# Mutating a nanobody against a Bifidobacterium PemK/MazF family toxin

The nanobody covered a mixed surface on its target, a type II toxin-antitoxin system PemK/MazF family toxin from an unclassified Bifidobacterium. The site comprised the N-terminal segment, a loop from the middle of the chain, and a strand leading toward the C-terminal helix. All structures and binding effects described here were predicted by computation, and none is an experimental result.

Target sequence: MVMQFFKGDVICTDFHPPKGHEQTKRRYAVVISNDDFNKECNLQIVCPISNGNNGFPLHFNIEDSLLNGHDAKYGKVSGFVQVEQMKSFDLNARDTEYIGRLSPVMMRRLTSAALSCLY

Starting nanobody: QVQLVQSGGGLVQAGGSLRLSCAASVRNFSNFFVGWYRQAPGKQRELVADIKRDGLTRYADSGKGRFTISRDNAKNTVYLQMNRLKPEDTAVYYCHAADYGENGESAWGQGTQVTVSS

In silico complex, binder last:
């Protein structure tokens, strides 16, 4: 069964294919694309979660917005959603794991920030 | 405004079963993402299972194969059936329902204690 991903999902996936015998680089990310897009295009637009700059307007500190705790297997989900680093991925074609969800308040903030990149 | 009232739970012997309920006060409940979460003392709240507006379900590894999430949109209710309970399942269980639309609402249920004795 093909896994479905929805706006607001926090996922863990490989961001870069390995070169030779190199290990894949897994990162946490949030799905910001809406569910109609996700379904119709079989693609997801994601923003990585990483170390960020608290003063930078497109970096959003996760803080208490994650509805669930971290999975010990992958470490704690913490840091900043980096909206300017948004990427279009086929998450089903990658080794993607569903982790949890962000709060609706945070998702509205992230959506507004993504839109501001285009206006 | 959405309000969630939980029921079910209680004390059960290891190997037993419980069914948790989360009833919503809104007309458009079918538009909501609903999840069950649990928090044991001294631990972070963790996802147990969620169910999407289209009925698709996802489960955390801790309860996969033992727990079943379901929804009855006619009754504005989401259920968590928990089978073959273990002492490690002891926690306060919370439902969370959210409409992620532009003006959507969200809420947490009040919490339901589940205690599994060995």
């Amino acid at each position: 069964m093909v896994m479905q991903f929805f706006k607001g999902d926090v996922i863990c996936t490989d961001f870069h294919p390995p070169k030779g015998h190199e290990q894949t680089k897994r990162r946490y990310a949030v799905v910001i694309s809406n569910d109609d897009f996700n379904k119709e295009c079989n693609l997801q637009i994601v923003c990585p979660i990483s170390n960020g700059n608290n003063g930078f307007p497109l970096h959003f500190n996760i803080e208490d917005s994650l509805l669930n705790g971290h999975d010990a297997k992958y470490g704690k989900v913490s840091g900043f959603v980096q909206v300017e680093q948004m990427k279009s991925f086929d998450l089903n074609a990658r080794d993607t794991e569903y982790i949890g969800r962000l709060s609706p308040v945070m998702m509205r903030r992230l959506t507004s920030a993504a839109l501001s990149c285009l206006y | 405004q959405v309000q969630l009232v939980q029921s079910g739970g209680g004390l059960v012997q290891a190997g037993g079963s419980l069914r948790l309920s989360c009833a919503a006060s809104v007309r458009n409940f079918s538009n909501f993402f609903v999840g069950w979460y649990r928090q044991a003392p001294g631990k972070q709240r963790e996802l147990v299972a969620d169910i999407k507006r289209d009925g698709l379900t996802r489960y955390a590894d801790s309860g996969k194969g033992r727990f079943t999430i379901s929804r009855d949109n006619a009754k504005n209710t989401v259920y968590l059936q928990m089978n073959r309970l273990k002492p490690e399942d002891t926690a306060v269980y919370y439902c969370h329902a959210a409409d992620y639309g532009e003006n959507g609402e969200s809420a947490w249920g009040q919490g339901t204690q589940v205690t599994v004795s060995s």

In the starting model, binder F33 lay against target F6 and R101, while binder R58 formed a salt bridge with target D9. Y100, in the binder's CDR3, met target R101, P104 and M107, and the framework covered target L67 to G69. This design served as the first lead. Below, residues belong to the binder unless marked as the target's.

## H96R and G101S

This candidate scored far below the starting design. H96 had rested against target L67, and G101 had only grazed target R108. The mutant could not be placed reliably, so its contacts were unknown. A long, charged arginine may have suited the leucine poorly, or the loop may have needed glycine's flexibility.

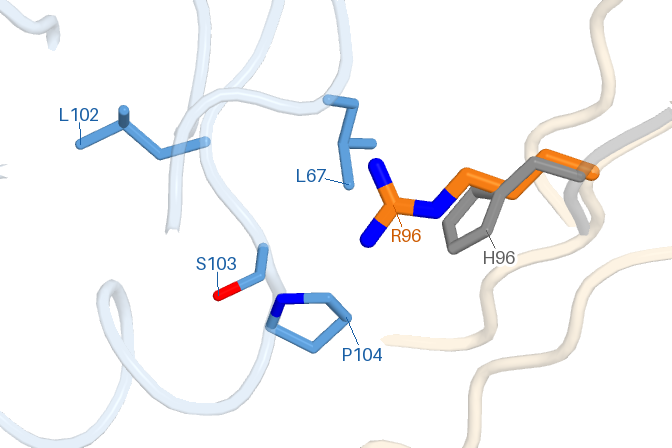
H96R overlaid on the earlier pose near target L67 and P104, with the old side chain gray, the new one orange and target residues blue. In every panel, a dashed line is a polar contact in that particular model; the text goes by what most predictions agree on, which may be fewer bonds.

## F33Y and D54Y

The two tyrosines scored below the current lead. Y33 kept phenylalanine's packing against target F6 and R101 and added a hydrogen bond to target D35. Y54 reached target F6 and hydrogen-bonded to target D36, where D54 had had no stable partner. However, D50 and R58 both lost hydrogen bonds to target Y98, which may have outweighed the gains.

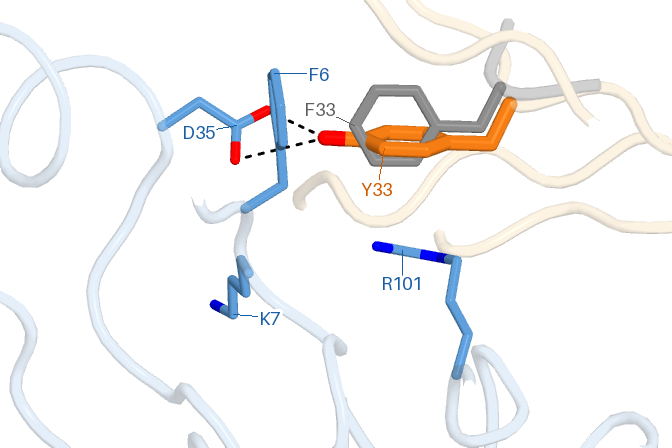
F33Y beside target F6, K7, D35 and R101.

## D50E and G101P

With these mutations the design scored far below the current lead, and no dependable pose emerged. D50 had hydrogen-bonded to target Y98, while G101 had brushed target R108. Glutamate keeps the charge but carries it one carbon farther out, and proline restricts the backbone next to Y100. Either could have disturbed the fit.

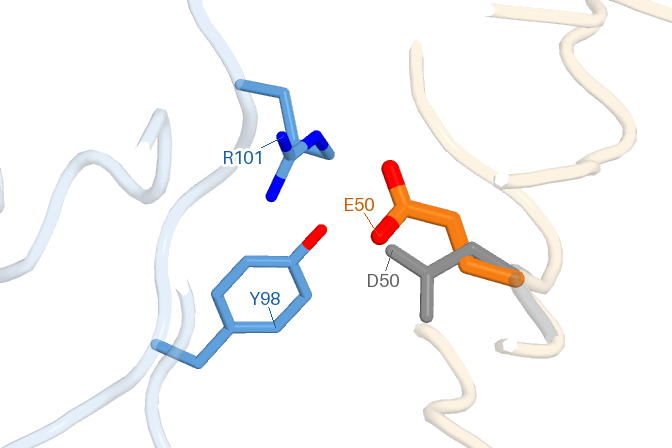
D50E overlaid on the earlier pose, with target Y98 and R101.

## G104A and S106E

This pair scored above the current lead, and both mutations were carried forward. G104 had hardly reached target R108, whereas A104 packed against target P104, V105 and R108. E106 retained serine's contact with target P104. E102 and N103 gained backbone hydrogen bonds to target R108, although L56 left target F6 and both hydrogen bonds to target Y98 disappeared. Closer seating of CDR3 on the helix plausibly explained the gain, but neither mutation was tested alone.

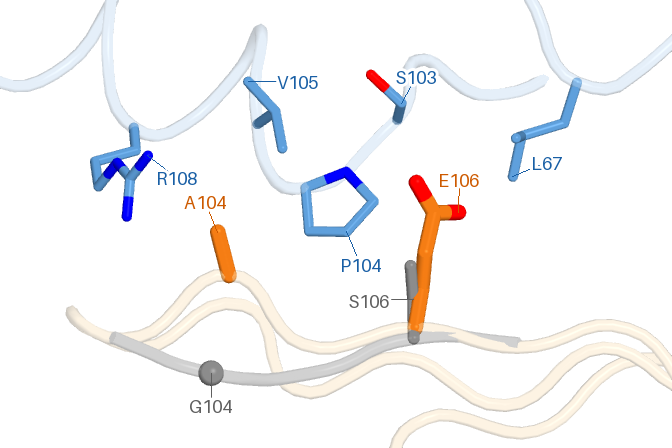
G104A and S106E near target P104, V105 and R108, with the old binder overlaid on the new pose.

## D50Y and Y100A

The candidate scored far below the current lead and had no credible placement. Y100 had packed against target R101, P104 and M107, hydrogen-bonding to target R101 and the backbone of target L102. Alanine has neither the ring nor the hydroxyl for that role. D50 had only skimmed target F6, Y98 and R101, but a bulky tyrosine there may have added to the damage.

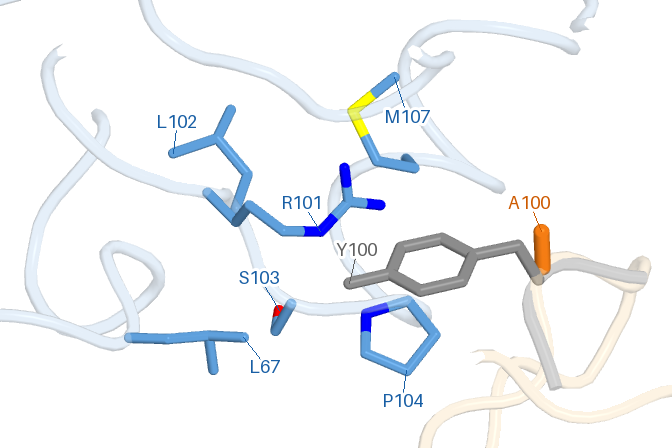
Y100A overlaid on the earlier pose, among target R101, L102, P104 and M107.

## Y100S

On its own, Y100S scored far below the current lead, leaving the binding mode unresolved. This isolated position 100 as important. Serine has a hydroxyl too, but was presumably too short to reproduce tyrosine's hydrogen bonds or cover target P104 and M107.

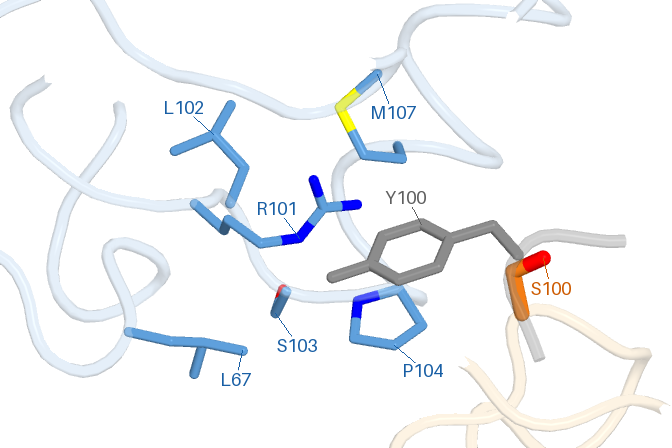
Y100S with target R101, L102, P104 and M107.

## R58P and Y100W

Together these scored far below the current lead, without a trustworthy pose. R58 had paired with target D9, hydrogen-bonded to the backbone of target Q4 and lain against target F6 and Y98. Proline lacks that charge and reach and can distort a strand. Tryptophan kept an aromatic ring at position 100, and its effect could not be separated from proline's.

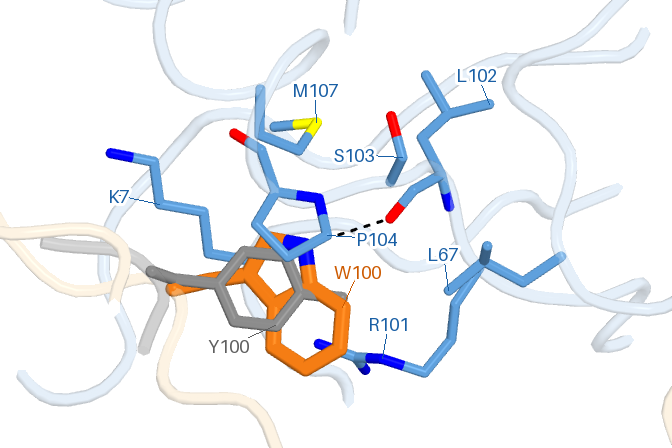
Y100W near target K7, L67, R101, P104 and M107.

## D50R

This single charge reversal scored far below the current lead. D50 had made only glancing contact with target F6, Y98 and R101, and the mutant gave no reliable complex, so contacts alone did not explain the drop. There may have been little room for a longer side chain, particularly a positive one near target R101.

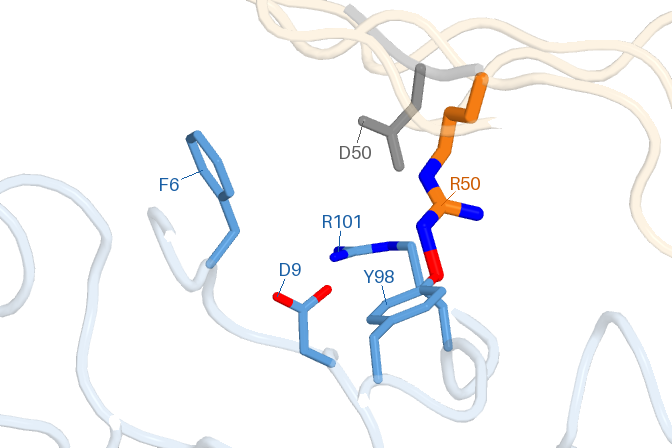
D50R beside target F6, D9, Y98 and R101.

## F33I and Y100M

Replacing both rings produced a candidate that scored below the current lead. I33 kept contact with target F6 but lost target R101. M100 still packed against target R101, P104 and M107, without tyrosine's two hydrogen bonds. D50 gained a salt bridge to target R101, while Q44, H96 and A98 lost packing contacts. Methionine's hydrophobic length apparently preserved part of tyrosine's role.

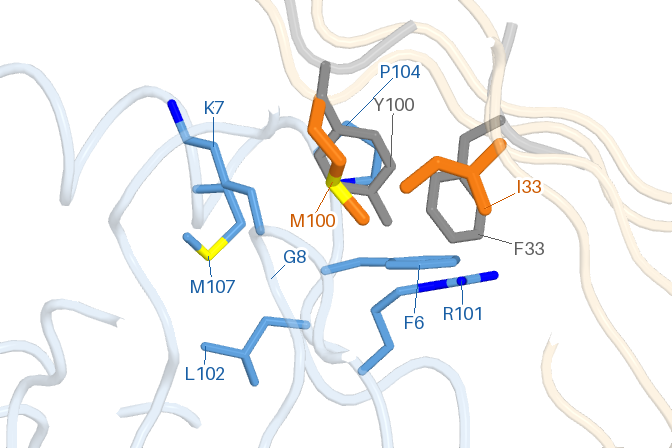
Y100M and F33I with target F6, R101, P104 and M107.

## K52E and R58Y

These CDR2 mutations scored far below the current lead, and the complex could not be modelled with confidence. K52 and R58 had both touched target F6 and formed salt bridges with target D35 and D9, respectively. The candidate removed both positive charges and put an acid at the position that had faced target D35, so lost attraction and new repulsion were both possible causes.

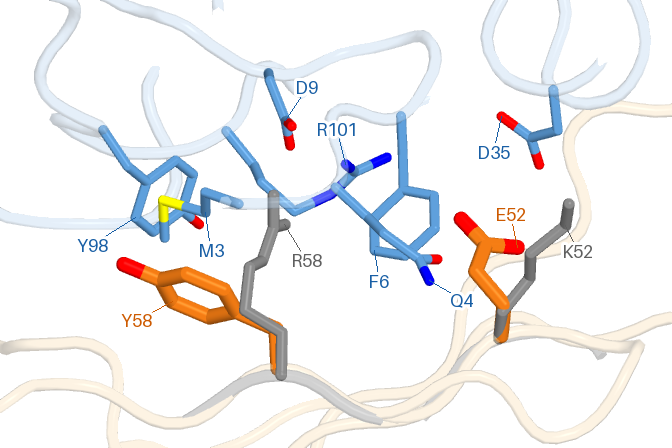
R58Y and K52E overlaid on the earlier pose, near target F6, D9, D35 and Y98.

## Y100R and N103S

The result scored far below the current lead, with no convincing pose. Arginine replaced a ring that had lain against target R101, potentially bringing two positive charges together. N103 had bonded to target R108 through its backbone, which serine could in principle also do. That made Y100R the likelier cause, though it was not isolated.

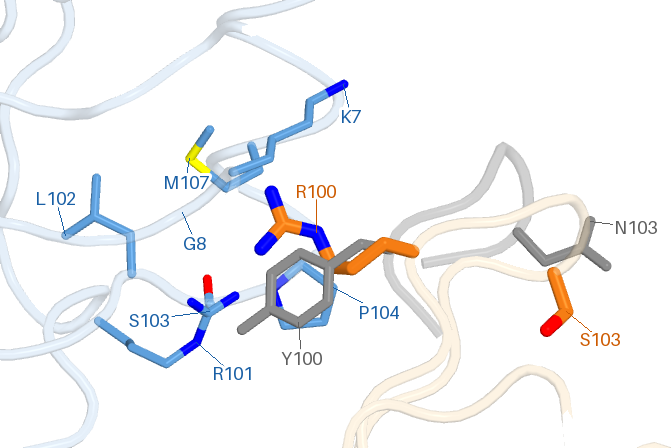
Y100R and N103S overlaid on the earlier pose, with target R101, P104 and M107.

## K52Q and Y100W

This candidate scored above the current lead and replaced it, adding both mutations to G104A and S106E. Q52 stayed against target F6 but gave up lysine's salt bridge to target D35. W100 kept the packing on target R101, P104 and M107 and the bond to the target L102 backbone, and also reached target L67. The hydrogen bond to target R101 was lost, as was E102's to target R108. The contacts did not reveal which mutation had helped.

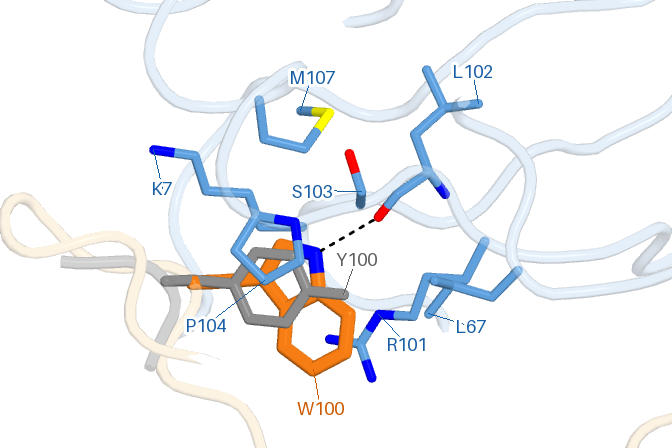
Y100W among target L67, R101, L102, P104 and M107.

## Q52K and A98S

Restoring lysine alongside A98S scored far below the current lead and left the pose uncertain. Q52 had touched target F6, and A98 had sat against target P104. Because earlier leads had accommodated K52, suspicion fell on placing a polar hydroxyl against the proline ring. Those leads had carried Y100, however, so lysine could not be cleared.

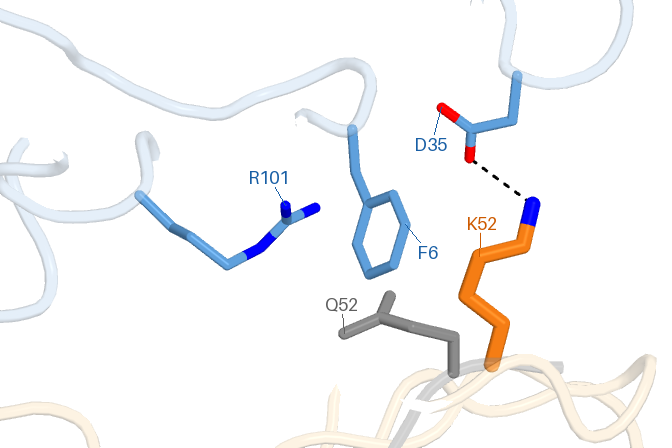
Q52K beside target F6, D35 and R101.

## D50Y and E106I

The pair scored far below the current lead, and no reliable arrangement was found. D50 had lain at the edge of contact with target R101, and E106 had packed against target P104. Branched, uncharged isoleucine may have fitted poorly, but the result also matched every earlier candidate that had enlarged residue 50.

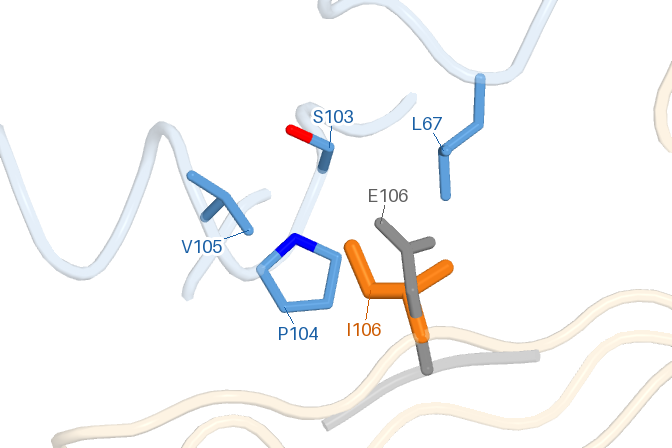
E106I overlaid on the earlier pose, near target L67, P104 and V105.

## L56H and A104W

With these two rings added, the candidate scored far below the current lead. H56 contacted target F6 where leucine had met target Q4. W104 reached target K7, M107, R108 and T111 but abandoned alanine's contacts with target P104 and V105. Although R53 gained a salt bridge to target D36, R45 and W100 lost contacts with target L67. The bulky indole may have shifted the binder out of its better seating.

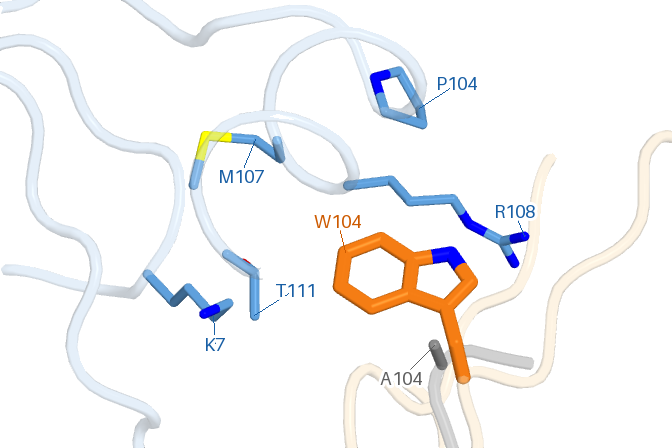
A104W with target K7, P104, M107, R108 and T111, the old binder overlaid on the new pose.

## R58K and E102W

This combination scored far below the current lead and adopted a different pose. K58 kept only the packing on target Y98, losing arginine's contacts with target Q4, F6 and D9. E102 had just reached target R108, whereas W102 lay against target N34, D36 and F37, with hydrogen bonds to target D36 and E40. Positive charge alone may have been insufficient at position 58, or tryptophan may have favored another patch.

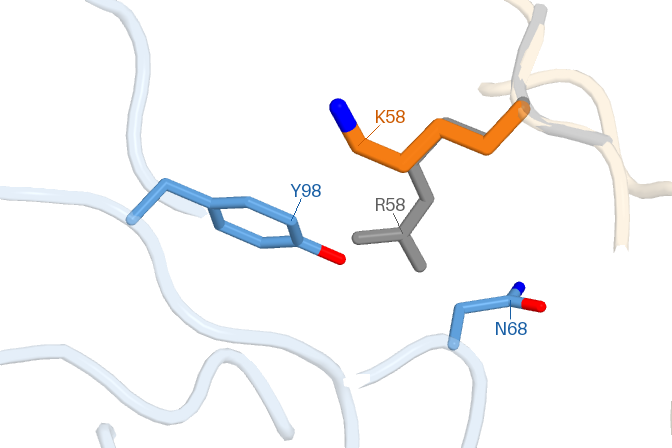
R58K near target N68 and Y98, with the old binder overlaid on the new pose.

## A104L and E105W

Enlarging these neighbors gave a design that scored far below the current lead. L104 contacted target M107 and R108, with a backbone hydrogen bond to the latter, but lost target P104 and V105. W105, like glutamate before it, made only marginal contact. Hydrogen bonds from R45 to target L67 and N103 to target R108 vanished. As with tryptophan, bulk at position 104 seemed to disturb distant contacts.

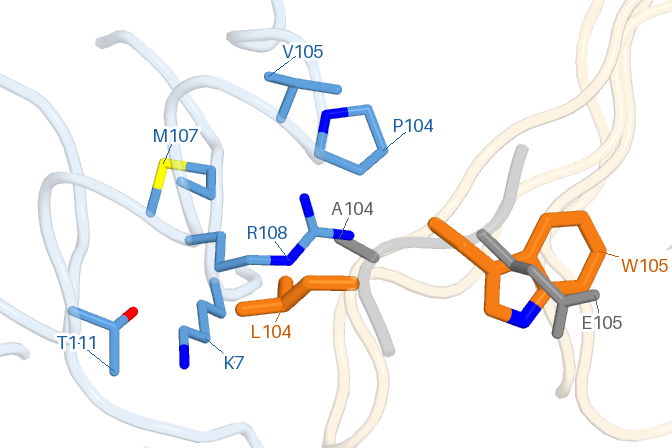
A104L and E105W beside target P104, V105, M107 and R108.

## N31S and F33L

The CDR1 pair scored far below the current lead. Position 31 had no persistent contact before or after, while L33 only grazed target R101, where phenylalanine had packed. Q52 gained a hydrogen bond to target D35, but W100 lost target L67 and its bond to target L102, and N103 lost its bond to target R108. The F33 ring may therefore have helped hold CDR3 in place.

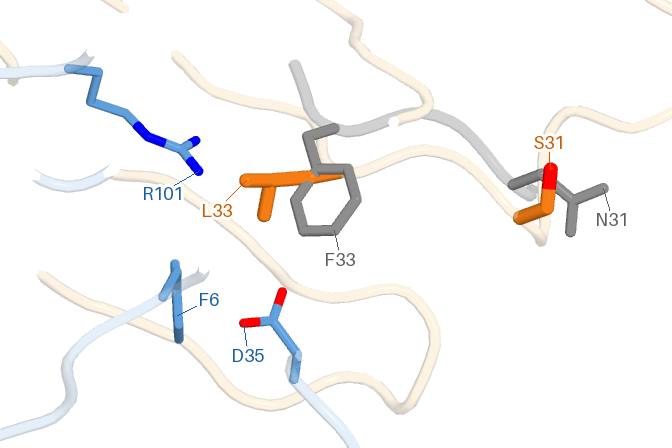
F33L and N31S with target F6, D35 and R101.

## W100Y

The return to tyrosine scored above the current lead and was kept. Y100 gave up tryptophan's contact with target L67, retained the others and recovered the hydrogen bond to target R101. E102 regained its backbone bond to target R108, and W108 packed against target L67. Tyrosine thus appeared to balance packing and hydrogen bonding better.

This candidate differed from the earlier G104A and S106E lead only by K52Q. Glutamine was therefore beneficial in its own right, although the contacts did not explain why a design with one salt bridge removed fared better.

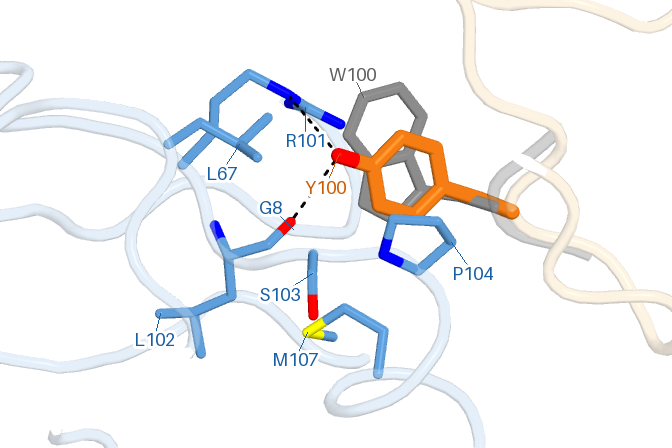
W100Y among target L67, R101, L102, P104 and M107.

## The final design: K52Q, G104A and S106E

The last candidate was the best overall. It scored far above the starting design, and its interface was predicted with confidence.

Final nanobody: QVQLVQSGGGLVQAGGSLRLSCAASVRNFSNFFVGWYRQAPGKQRELVADIQRDGLTRYADSGKGRFTISRDNAKNTVYLQMNRLKPEDTAVYYCHAADYGENAEEAWGQGTQVTVSS

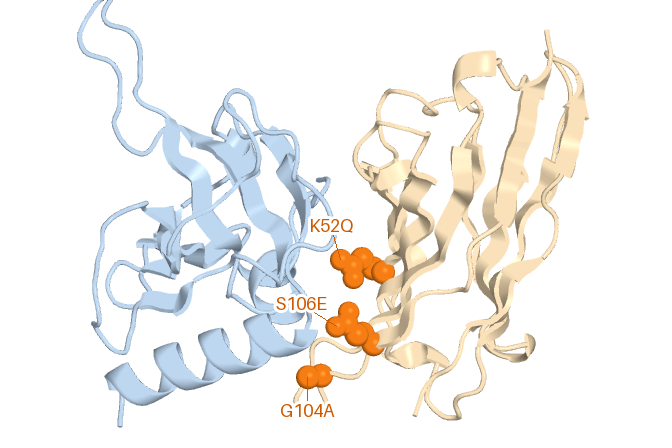
The whole final complex, with the target pale blue, the binder pale orange and the side chains changed by K52Q, G104A and S106E as orange spheres.

## What this target wants from a binder

The predictions favored two aromatic residues around target R101: phenylalanine at position 33, which also covered target F6, and tyrosine at 100, which combined hydrogen bonds with packing on target P104 and M107. Tryptophan was a workable second choice at 100. Every lead kept R58 against target F6, D9 and Y98, along with framework contacts to the loop around target L67.

Neutral glutamine was preferred to lysine at position 52. Along the target helix, the models favored a small alanine at 104 together with glutamate at 106, with the CDR3 backbone bonding to target R108.

The predictions argued against a short side chain at 100 and arginine at 50. Less directly, through paired mutations, they disfavored other large residues at 50, bulk at 104, aliphatic residues at 33 and replacements for R58. New contacts at the rim generally did not pay off when established ones were lost.